# A minibinder interface with the UmuC domain of DNA polymerase IV

The starting design was a 64-residue minibinder whose three helices lay against the UmuC domain of Metallosphaera sedula DNA polymerase IV. All structures and binding outcomes described here were computed, and none was measured.

Target sequence: VLFVDFDYFFAQVEEILNPSLKGKPVVVCVYSGRTKDSGAVATSNYEARKLGIKAGMPIIKAKEIGKDAVFLPMRKEVYQQVSRRVMNIISGYGDKLEIASIDEAYLDITRRVKDFDEAKELARKLKAEVLEKERLRVTVGIGPNKVVAKIIADMNKPDGLGIIYPEEVKDFLYNLDISKVPGVG

Starting design: QPSRFQRRVSAGGGYYEQDDDELIELLLEILREKIRSGDPDAPRFLEVVIAIIRLMREQRRRQQ

Folding the sequences together gives this model.
Amino acid sequence: VLFVDFDYFFAQVEEILNPSLKGKPVVVCVYSGRTKDSGAVATSNYEARKLGIKAGMPIIKAKEIGKDAVFLPMRKEVYQQVSRRVMNIISGYGDKLEIASIDEAYLDITRRVKDFDEAKELARKLKAEVLEKERLRVTVGIGPNKVVAKIIADMNKPDGLGIIYPEEVKDFLYNLDISKVPGVG
Amino acid sequence: QPSRFQRRVSAGGGYYEQDDDELIELLLEILREKIRSGDPDAPRFLEVVIAIIRLMREQRRRQQ
Repeated sequence: VLFVDFDYFFAQVEEILNPSLKGKPVVVCVYSGRTKDSGAVATSNYEARKLGIKAGMPIIKAKEIGKDAVFLPMRKEVYQQVSRRVMNIISGYGDKLEIASIDEAYLDITRRVKDFDEAKELARKLKAEVLEKERLRVTVGIGPNKVVAKIIADMNKPDGLGIIYPEEVKDFLYNLDISKVPGVG
Repeated sequence: QPSRFQRRVSAGGGYYEQDDDELIELLLEILREKIRSGDPDAPRFLEVVIAIIRLMREQRRRQQ
């Protein structure tokens, strides 16, 4: 199984569409409309994360922390169009594509590769094509199941490639820190 | 041992469910080993098992 995660997706798309944003803290927001700055941070780029601005933070607090950061409204239709094009590219690398969200997908590559070493090379080609055609950086995780593939991808963010071979799974799980399991608060 | 986790991918849907069952069995095997040996890490590992089962349930809900 190959898992693909689009790095800081909404903020990355905004950087792609407006390259002058690169190197600046960028914060994509969902405005609730109740007051001028009511709402929450949807996604922040790594420059903004260095300031402590993270997803879920109130916009008001984020503006106090990053006074010089660029705050943009979420443009979900724009991100959906990019996601569809990237998912189409990804689908060409495998037998079955399972779209988990706007920025995450699982790919069955069983008939495309003989072993996990070939899976690693296929993943490198996938990352290169997505970057070439859509300028989008992604992280890929490879494992014998969806859970392991997702965990190793999360551990290798951003612009990463992680792999857990079948014979490594037991030792990997045996020592796995709970903080590395997605969705644990 | 390694052959248990070698690719058992068949053509067709549902292969992820079989992978989930194999993963649960491995997690339980590790947990039983820690309990049998009196490893003080067993309570921590139980939390990992629970977290992974929750992740599997989230993944299955999205398939429906």

Binder helix 1 rested on target Thr110 and Pro166, and Tyr16 in the following loop met target Val1 and Lys146. Helix 2 covered target Leu173 and Tyr174, with its Glu29 and Glu33 forming salt bridges to target Lys170. Helix 3 ran from target Ile178 and Val181, past Val147, to Tyr106 and Glu98.

Each variant was made from, and compared with, the best design so far, called the working design. Residues belong to the binder unless marked as the target's.

## Helix 3 and the first loop

The first variant combined Val9 to Lys, Ala11 to Glu, Ala51 to Tyr and Ile52 to Leu, and its predicted effect was negative. The binder shifted, position 9 lost target Thr110, and positions 51 and 52 left target Val181 for contacts that included target Ile151. Lost packing or the bulk of tyrosine may have been responsible.

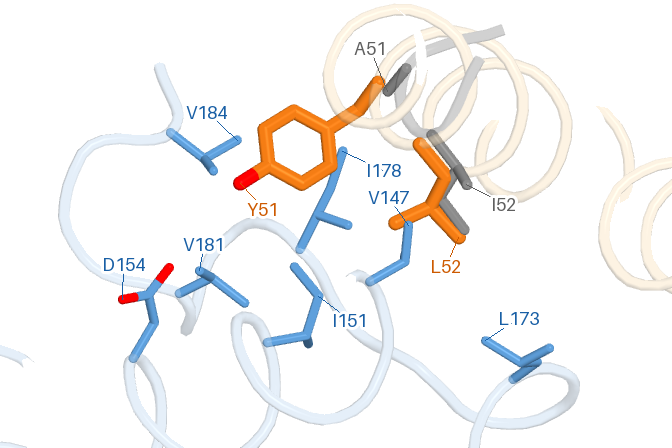
Ala51 to Tyr and Ile52 to Leu near target Ile151, Ile178 and Val181, with old side chains gray, new ones orange and target residues blue. These views use one predicted model apiece and draw its polar contacts as dashes; some don't hold up in repeat predictions, and the text doesn't count them.

Tyr16 to Gln, Asp19 to His, Glu33 to Asp and Lys34 to Phe were together computed to be unfavorable. His19 gained a hydrogen bond to the backbone of target Pro144, but the binder moved. The salt bridge from Glu29 to target Lys170 disappeared, as did packing by Phe45 and Ile52, perhaps outweighing the gains.

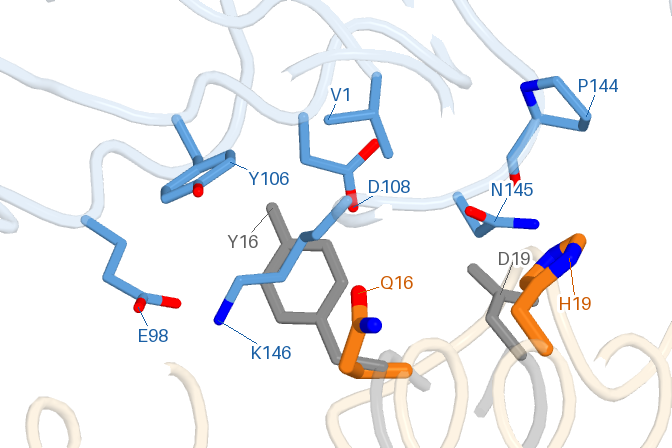
Tyr16 to Gln and Asp19 to His beside target Val1, Pro144, Asn145 and Lys146.

Phe5 to Met, Tyr16 to Val and Lys34 to Asn had a strongly negative predicted effect. The original side chains had touched target Pro166, Lys146 and Tyr174, respectively. The variant could not be placed reliably, so no new contacts could be interpreted.

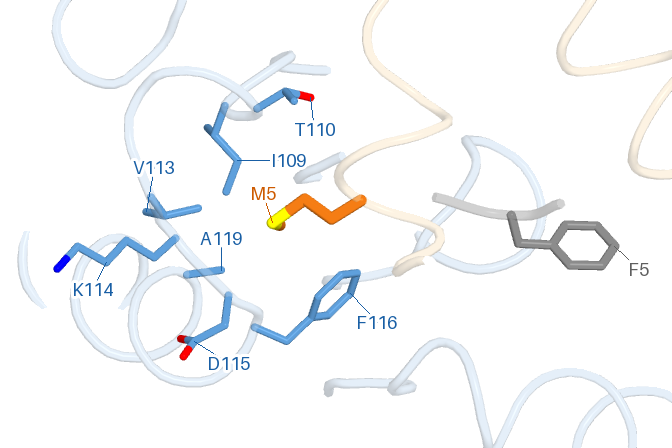
Phe5 to Met near target Thr110, Asp115 and Phe116, with the old binder overlaid on the new pose.

The computed result was neutral for Arg7 to Trp, Tyr16 to Met, Asp19 to Trp and Gln59 to Asp. Met16 and Trp19 added packing, while Asp59 traded a hydrogen bond to target Tyr106 for a salt bridge to target Lys146. Its negative charge also lay near target Glu98, which may have offset the gains.

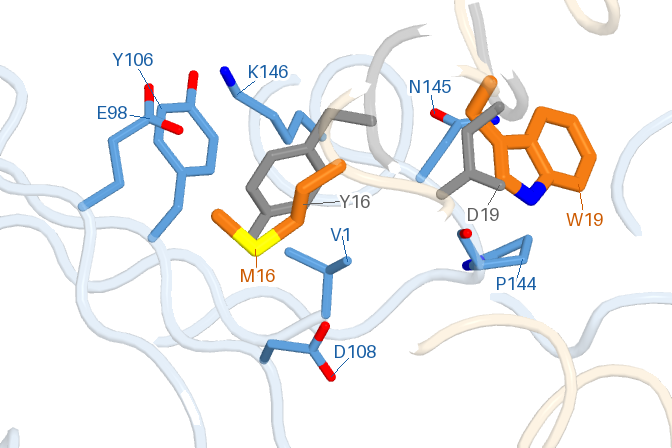
Tyr16 to Met and Asp19 to Trp among target Glu98, Tyr106, Pro144 and Lys146.

A variant with Ala11 to Trp, Asp19 to Thr and Ile52 to Trp was computed to be highly unfavorable. Ile52 had rested against target Val181, and tryptophan may have been too large there, but no dependable binding arrangement emerged to support that reading.

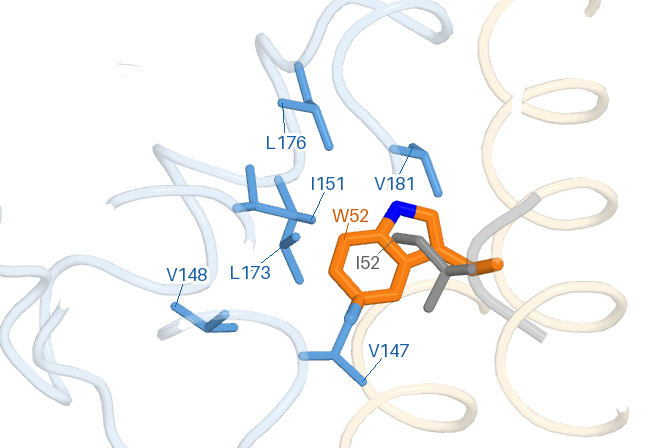
Ile52 to Trp with target Val147, Ile151, Leu173 and Val181.

For Gly13 to Ala, Tyr16 to Pro, Glu29 to Ser and Lys34 to Met, the predicted effect was negative. The binder shifted, Pro16 made no lasting contact, and both salt bridges to target Lys170 were lost. Weaker charge pairing was one plausible cause.

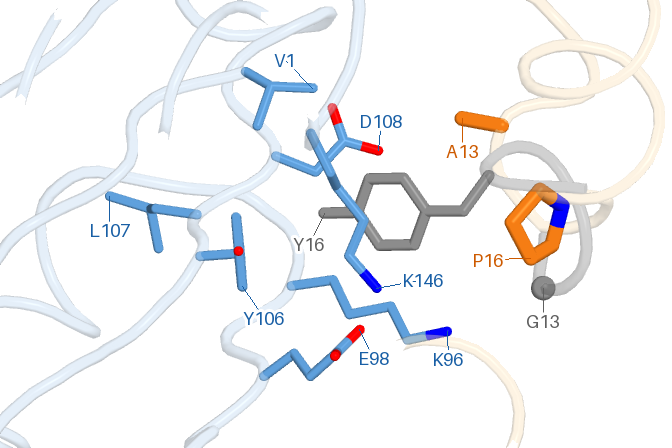
Tyr16 to Pro and Gly13 to Ala near target Val1, Lys96, Asp108 and Lys146.

Tyr16 to Pro and Lys34 to Met recurred with Phe5 to Tyr and Glu17 to Gly, a set computed to be very unfavorable. The binder's placement became uncertain. Adjacent proline and glycine could have altered the loop's shape, although no contacts were available to check this. The starting design remained the working design.

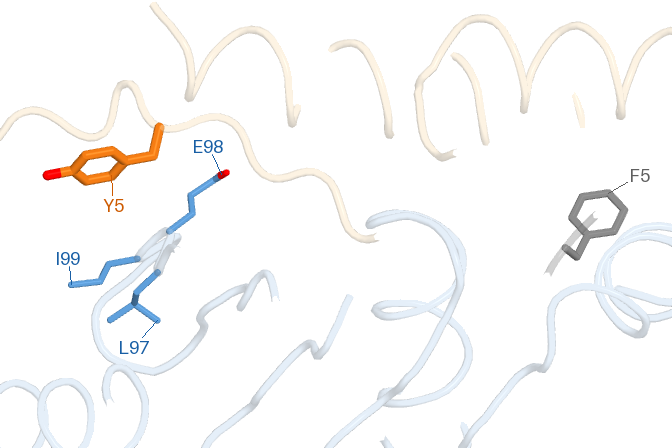
Phe5 to Tyr near target Leu97, Glu98 and Ile99, with the old binder superimposed on the new pose.

## The surface around target Pro144 and Lys170

The single mutation Gln18 to Met had a large positive predicted effect and was carried forward. Gln18 had made no stable contact, whereas Met18 lay against target Pro144 and Asn145, and its backbone formed hydrogen bonds to both. The binder repositioned, bringing Phe5 onto target Pro144 and Val169 and Gln6 onto target Lys170. The nonpolar side chain probably anchored the loop where its backbone could pair with the target's.

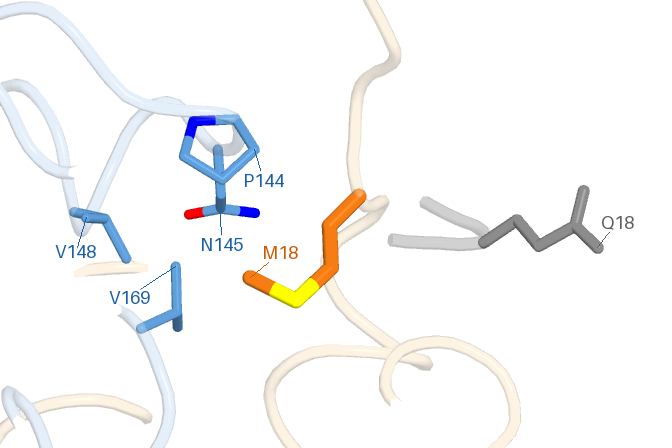
Gln18 to Met beside target Pro144, Asn145 and Val169, with the old binder overlaid on the new pose.

Adding Gln6 to Glu, Tyr16 to Glu and Leu23 to Phe left the prediction essentially unchanged, and they were not kept. Glu6 formed a salt bridge with target Lys170, and Phe23 reached further, to target Val148 and Leu173. Met18 lost its contacts with target Asn145, possibly cancelling these additions.

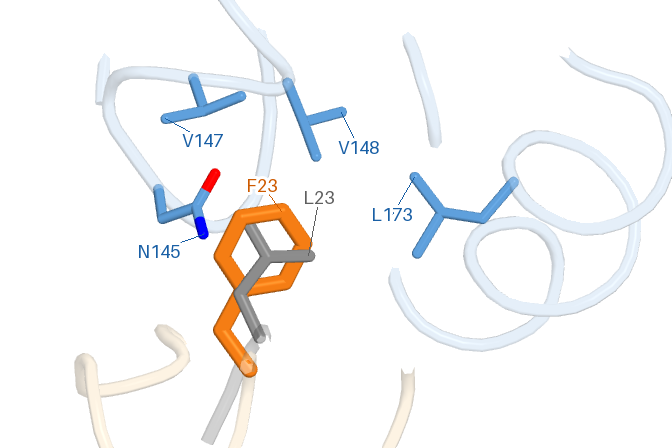
Leu23 to Phe against target Asn145, Val147, Val148 and Leu173.

## Helix 3 along target Val147 and Ile178

Gln1 to His, Glu17 to Leu, Val48 to Thr and Gln59 to Leu were computed to be slightly favorable and entered the working design. Leu17 gave up a hydrogen bond to target Val1 but removed a negative charge near target Asp108. Thr48 added a hydrogen bond to the backbone of target Ile178. Leu59 replaced a hydrogen bond with packing against target Tyr106, Lys146 and Val147, while His1 stayed off the interface. The small gain could not be assigned to one mutation.

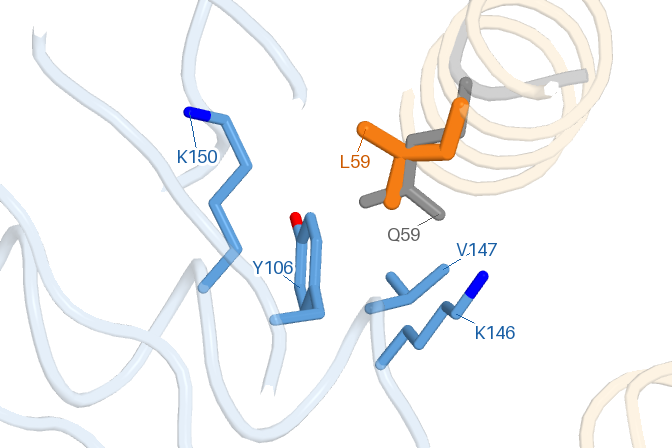
Gln59 to Leu with target Tyr106, Lys146, Val147 and Lys150.

The predicted effect of Tyr16 to Pro, Glu47 to Gln, Leu55 to Phe and Gln63 to Ser was positive, and all four were retained. Pro16 settled against target Pro166, which Tyr16 had only grazed, so the repositioned loop may have suited proline better than the original did. Phe55 kept target Val147, Lys150 and Pro182 but lost Ile151, and position 63 lost its hydrogen bond to target Glu98. The contacts alone did not clearly explain the improvement.

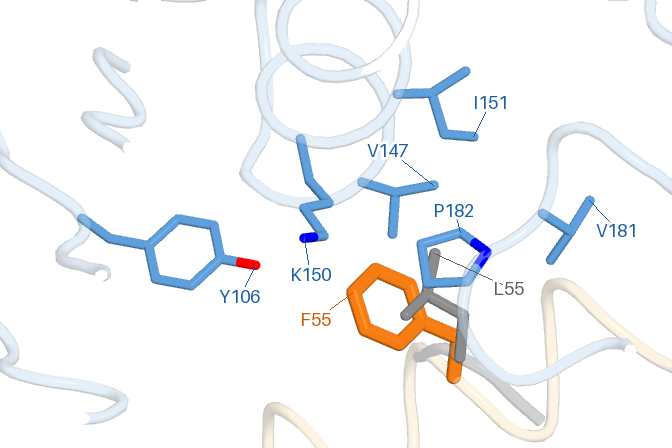
Leu55 to Phe among target Val147, Lys150, Ile151 and Pro182.

## The first loop and the adjoining helical contacts

Pro16 to Thr, Leu17 to Glu, Met18 to Ile and Val49 to Ala were computed to be neutral and were set aside. Ile18 preserved the packing and backbone hydrogen bond with target Pro144, suggesting that another nonpolar residue could serve there. Glu17 regained its bond to target Val1 but again lay near target Asp108.

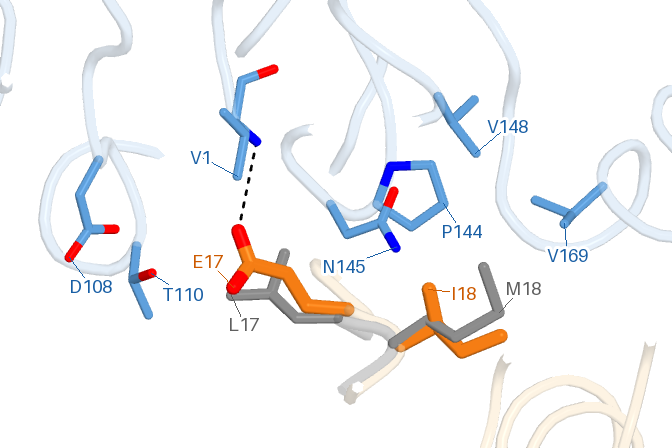
Met18 to Ile and Leu17 to Glu near target Val1, Asp108, Pro144 and Asn145.

With Phe5 to Tyr, Leu23 to Met and Ile50 to Lys, the prediction hardly moved, and the working design stood. Tyr5 kept the contacts of Phe5, Met23 added target Leu173, and Lys50 did not engage the target. Thr48 lost its hydrogen bond, while Ser63 gained bonds to target Glu98 and Lys146.

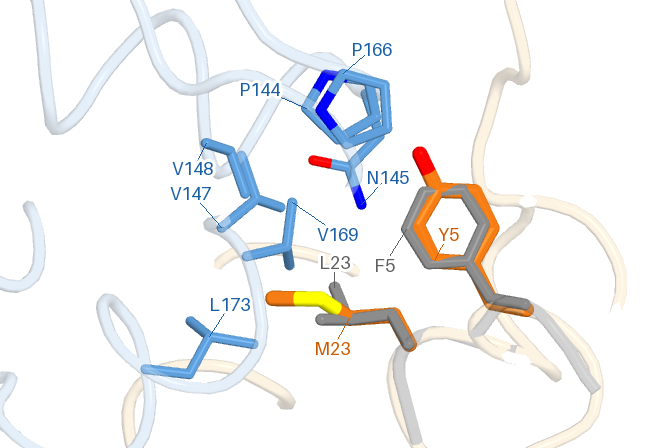
Phe5 to Tyr and Leu23 to Met with target Pro144, Val147, Pro166 and Leu173.

Gln6 to Glu, Leu23 to Met and Arg36 to Ala had a slightly positive predicted effect and were adopted. Glu6 paired with target Lys170, Met23 spanned target Val147 and Leu173, and position 36 remained out of contact. The first two mutations had each appeared in a neutral variant, and may have helped here because no contacts were lost elsewhere.

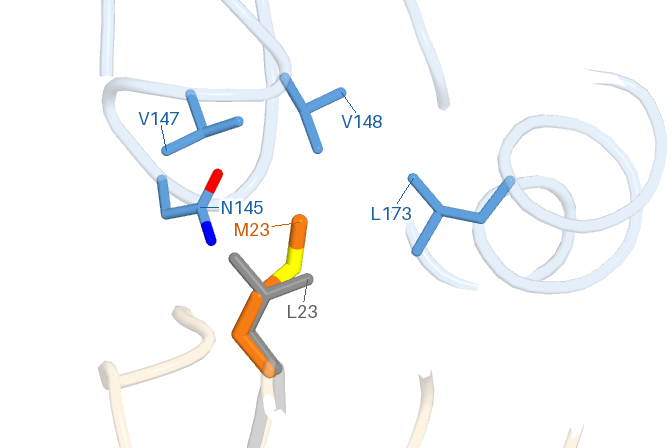
Leu23 to Met beside target Asn145, Val147, Val148 and Leu173.

The combination of Tyr15 to Trp, Gln47 to Ile, Thr48 to Ile and Arg54 to Trp was computed to be strongly unfavorable and was discarded. Trp15 reached target Ala119 and exchanged a hydrogen bond to the backbone of target Val1 for one to target Thr110. Ile48 packed more widely but could not hydrogen-bond to target Ile178. Leu17, Leu27 and Asp39 all lost contacts, suggesting that the added bulk disturbed the overall fit.

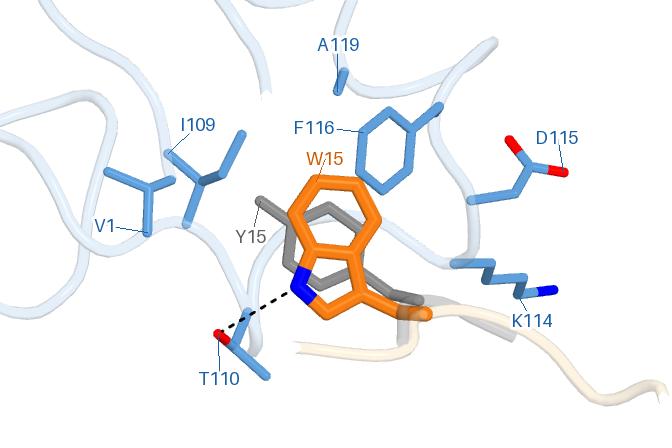
Tyr15 to Trp among target Val1, Thr110, Phe116 and Ala119.

Pro16 to Leu, Leu17 to Val, Met18 to Leu and Thr48 to Val gave a negative predicted effect and were not retained. Leu18 kept the backbone pairing, but positions 16 and 17 moved to target Phe116 and Thr110, and Phe5 lost target Pro144, Pro166 and Val169. This probably mattered more than the missing hydrogen bond at position 48, which neutral variants had also lost.

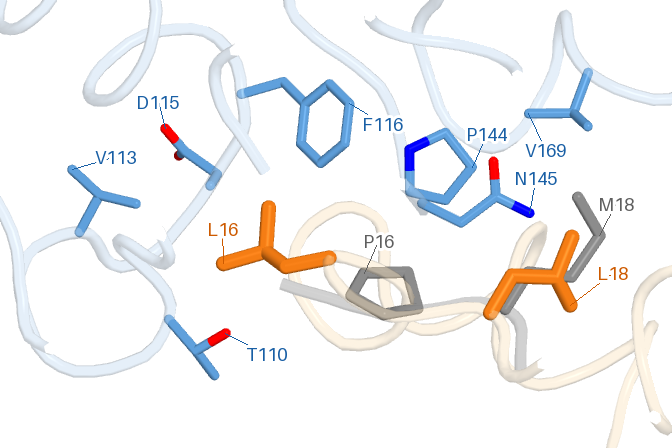
Met18 to Leu and Pro16 to Leu near target Phe116, Pro144, Asn145 and Val169.

## The interface as a whole

The best design carried Gln1 to His, Gln6 to Glu, Tyr16 to Pro, Glu17 to Leu, Gln18 to Met, Leu23 to Met, Arg36 to Ala, Glu47 to Gln, Val48 to Thr, Leu55 to Phe, Gln59 to Leu and Gln63 to Ser. It was computed to be far more favorable than the start, with a confidently predicted interface.

Final design: HPSRFERRVSAGGGYPLMDDDEMIELLLEILREKIASGDPDAPRFLQTVIAIIRFMRELRRRSQ

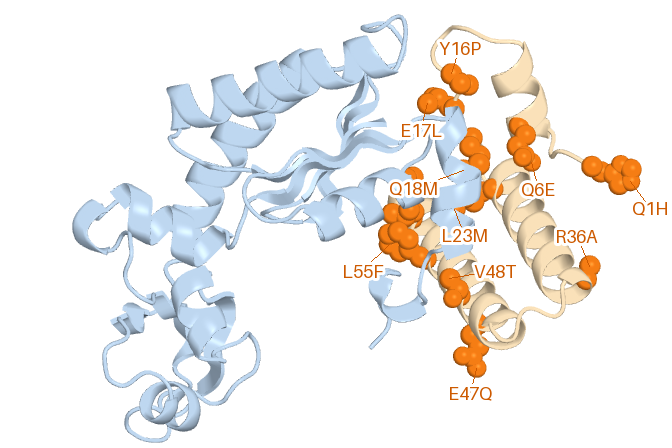
The final complex, with the target pale blue, the binder pale orange and side chains that differ from the start as orange spheres.

The predictions most clearly favored a nonpolar residue at binder position 18, with its backbone paired to target Pro144. Methionine there was the only mutation tested alone, and isoleucine appeared tolerable. Around it, the favored design placed an aromatic ring at position 5 on target Pro144, Pro166 and Val169, Tyr15 against target Thr110 and Phe116, and Pro16 on target Pro166.

Along the helices, the favored arrangement had acidic residues at 6, 29 and 33 around target Lys170, and nonpolar residues at 23, 26, 27, 30 and 45 over target Leu173. Small or medium side chains at 48, 51 and 52 faced target Ile178 and Val181, with Phe55 and Leu59 extending the packing toward target Tyr106.

The predictions disfavored variants that put larger rings at 15, 51 or 52, broke the salt bridges to target Lys170, or displaced Phe5. Each of these cautions rested on several mutations made together.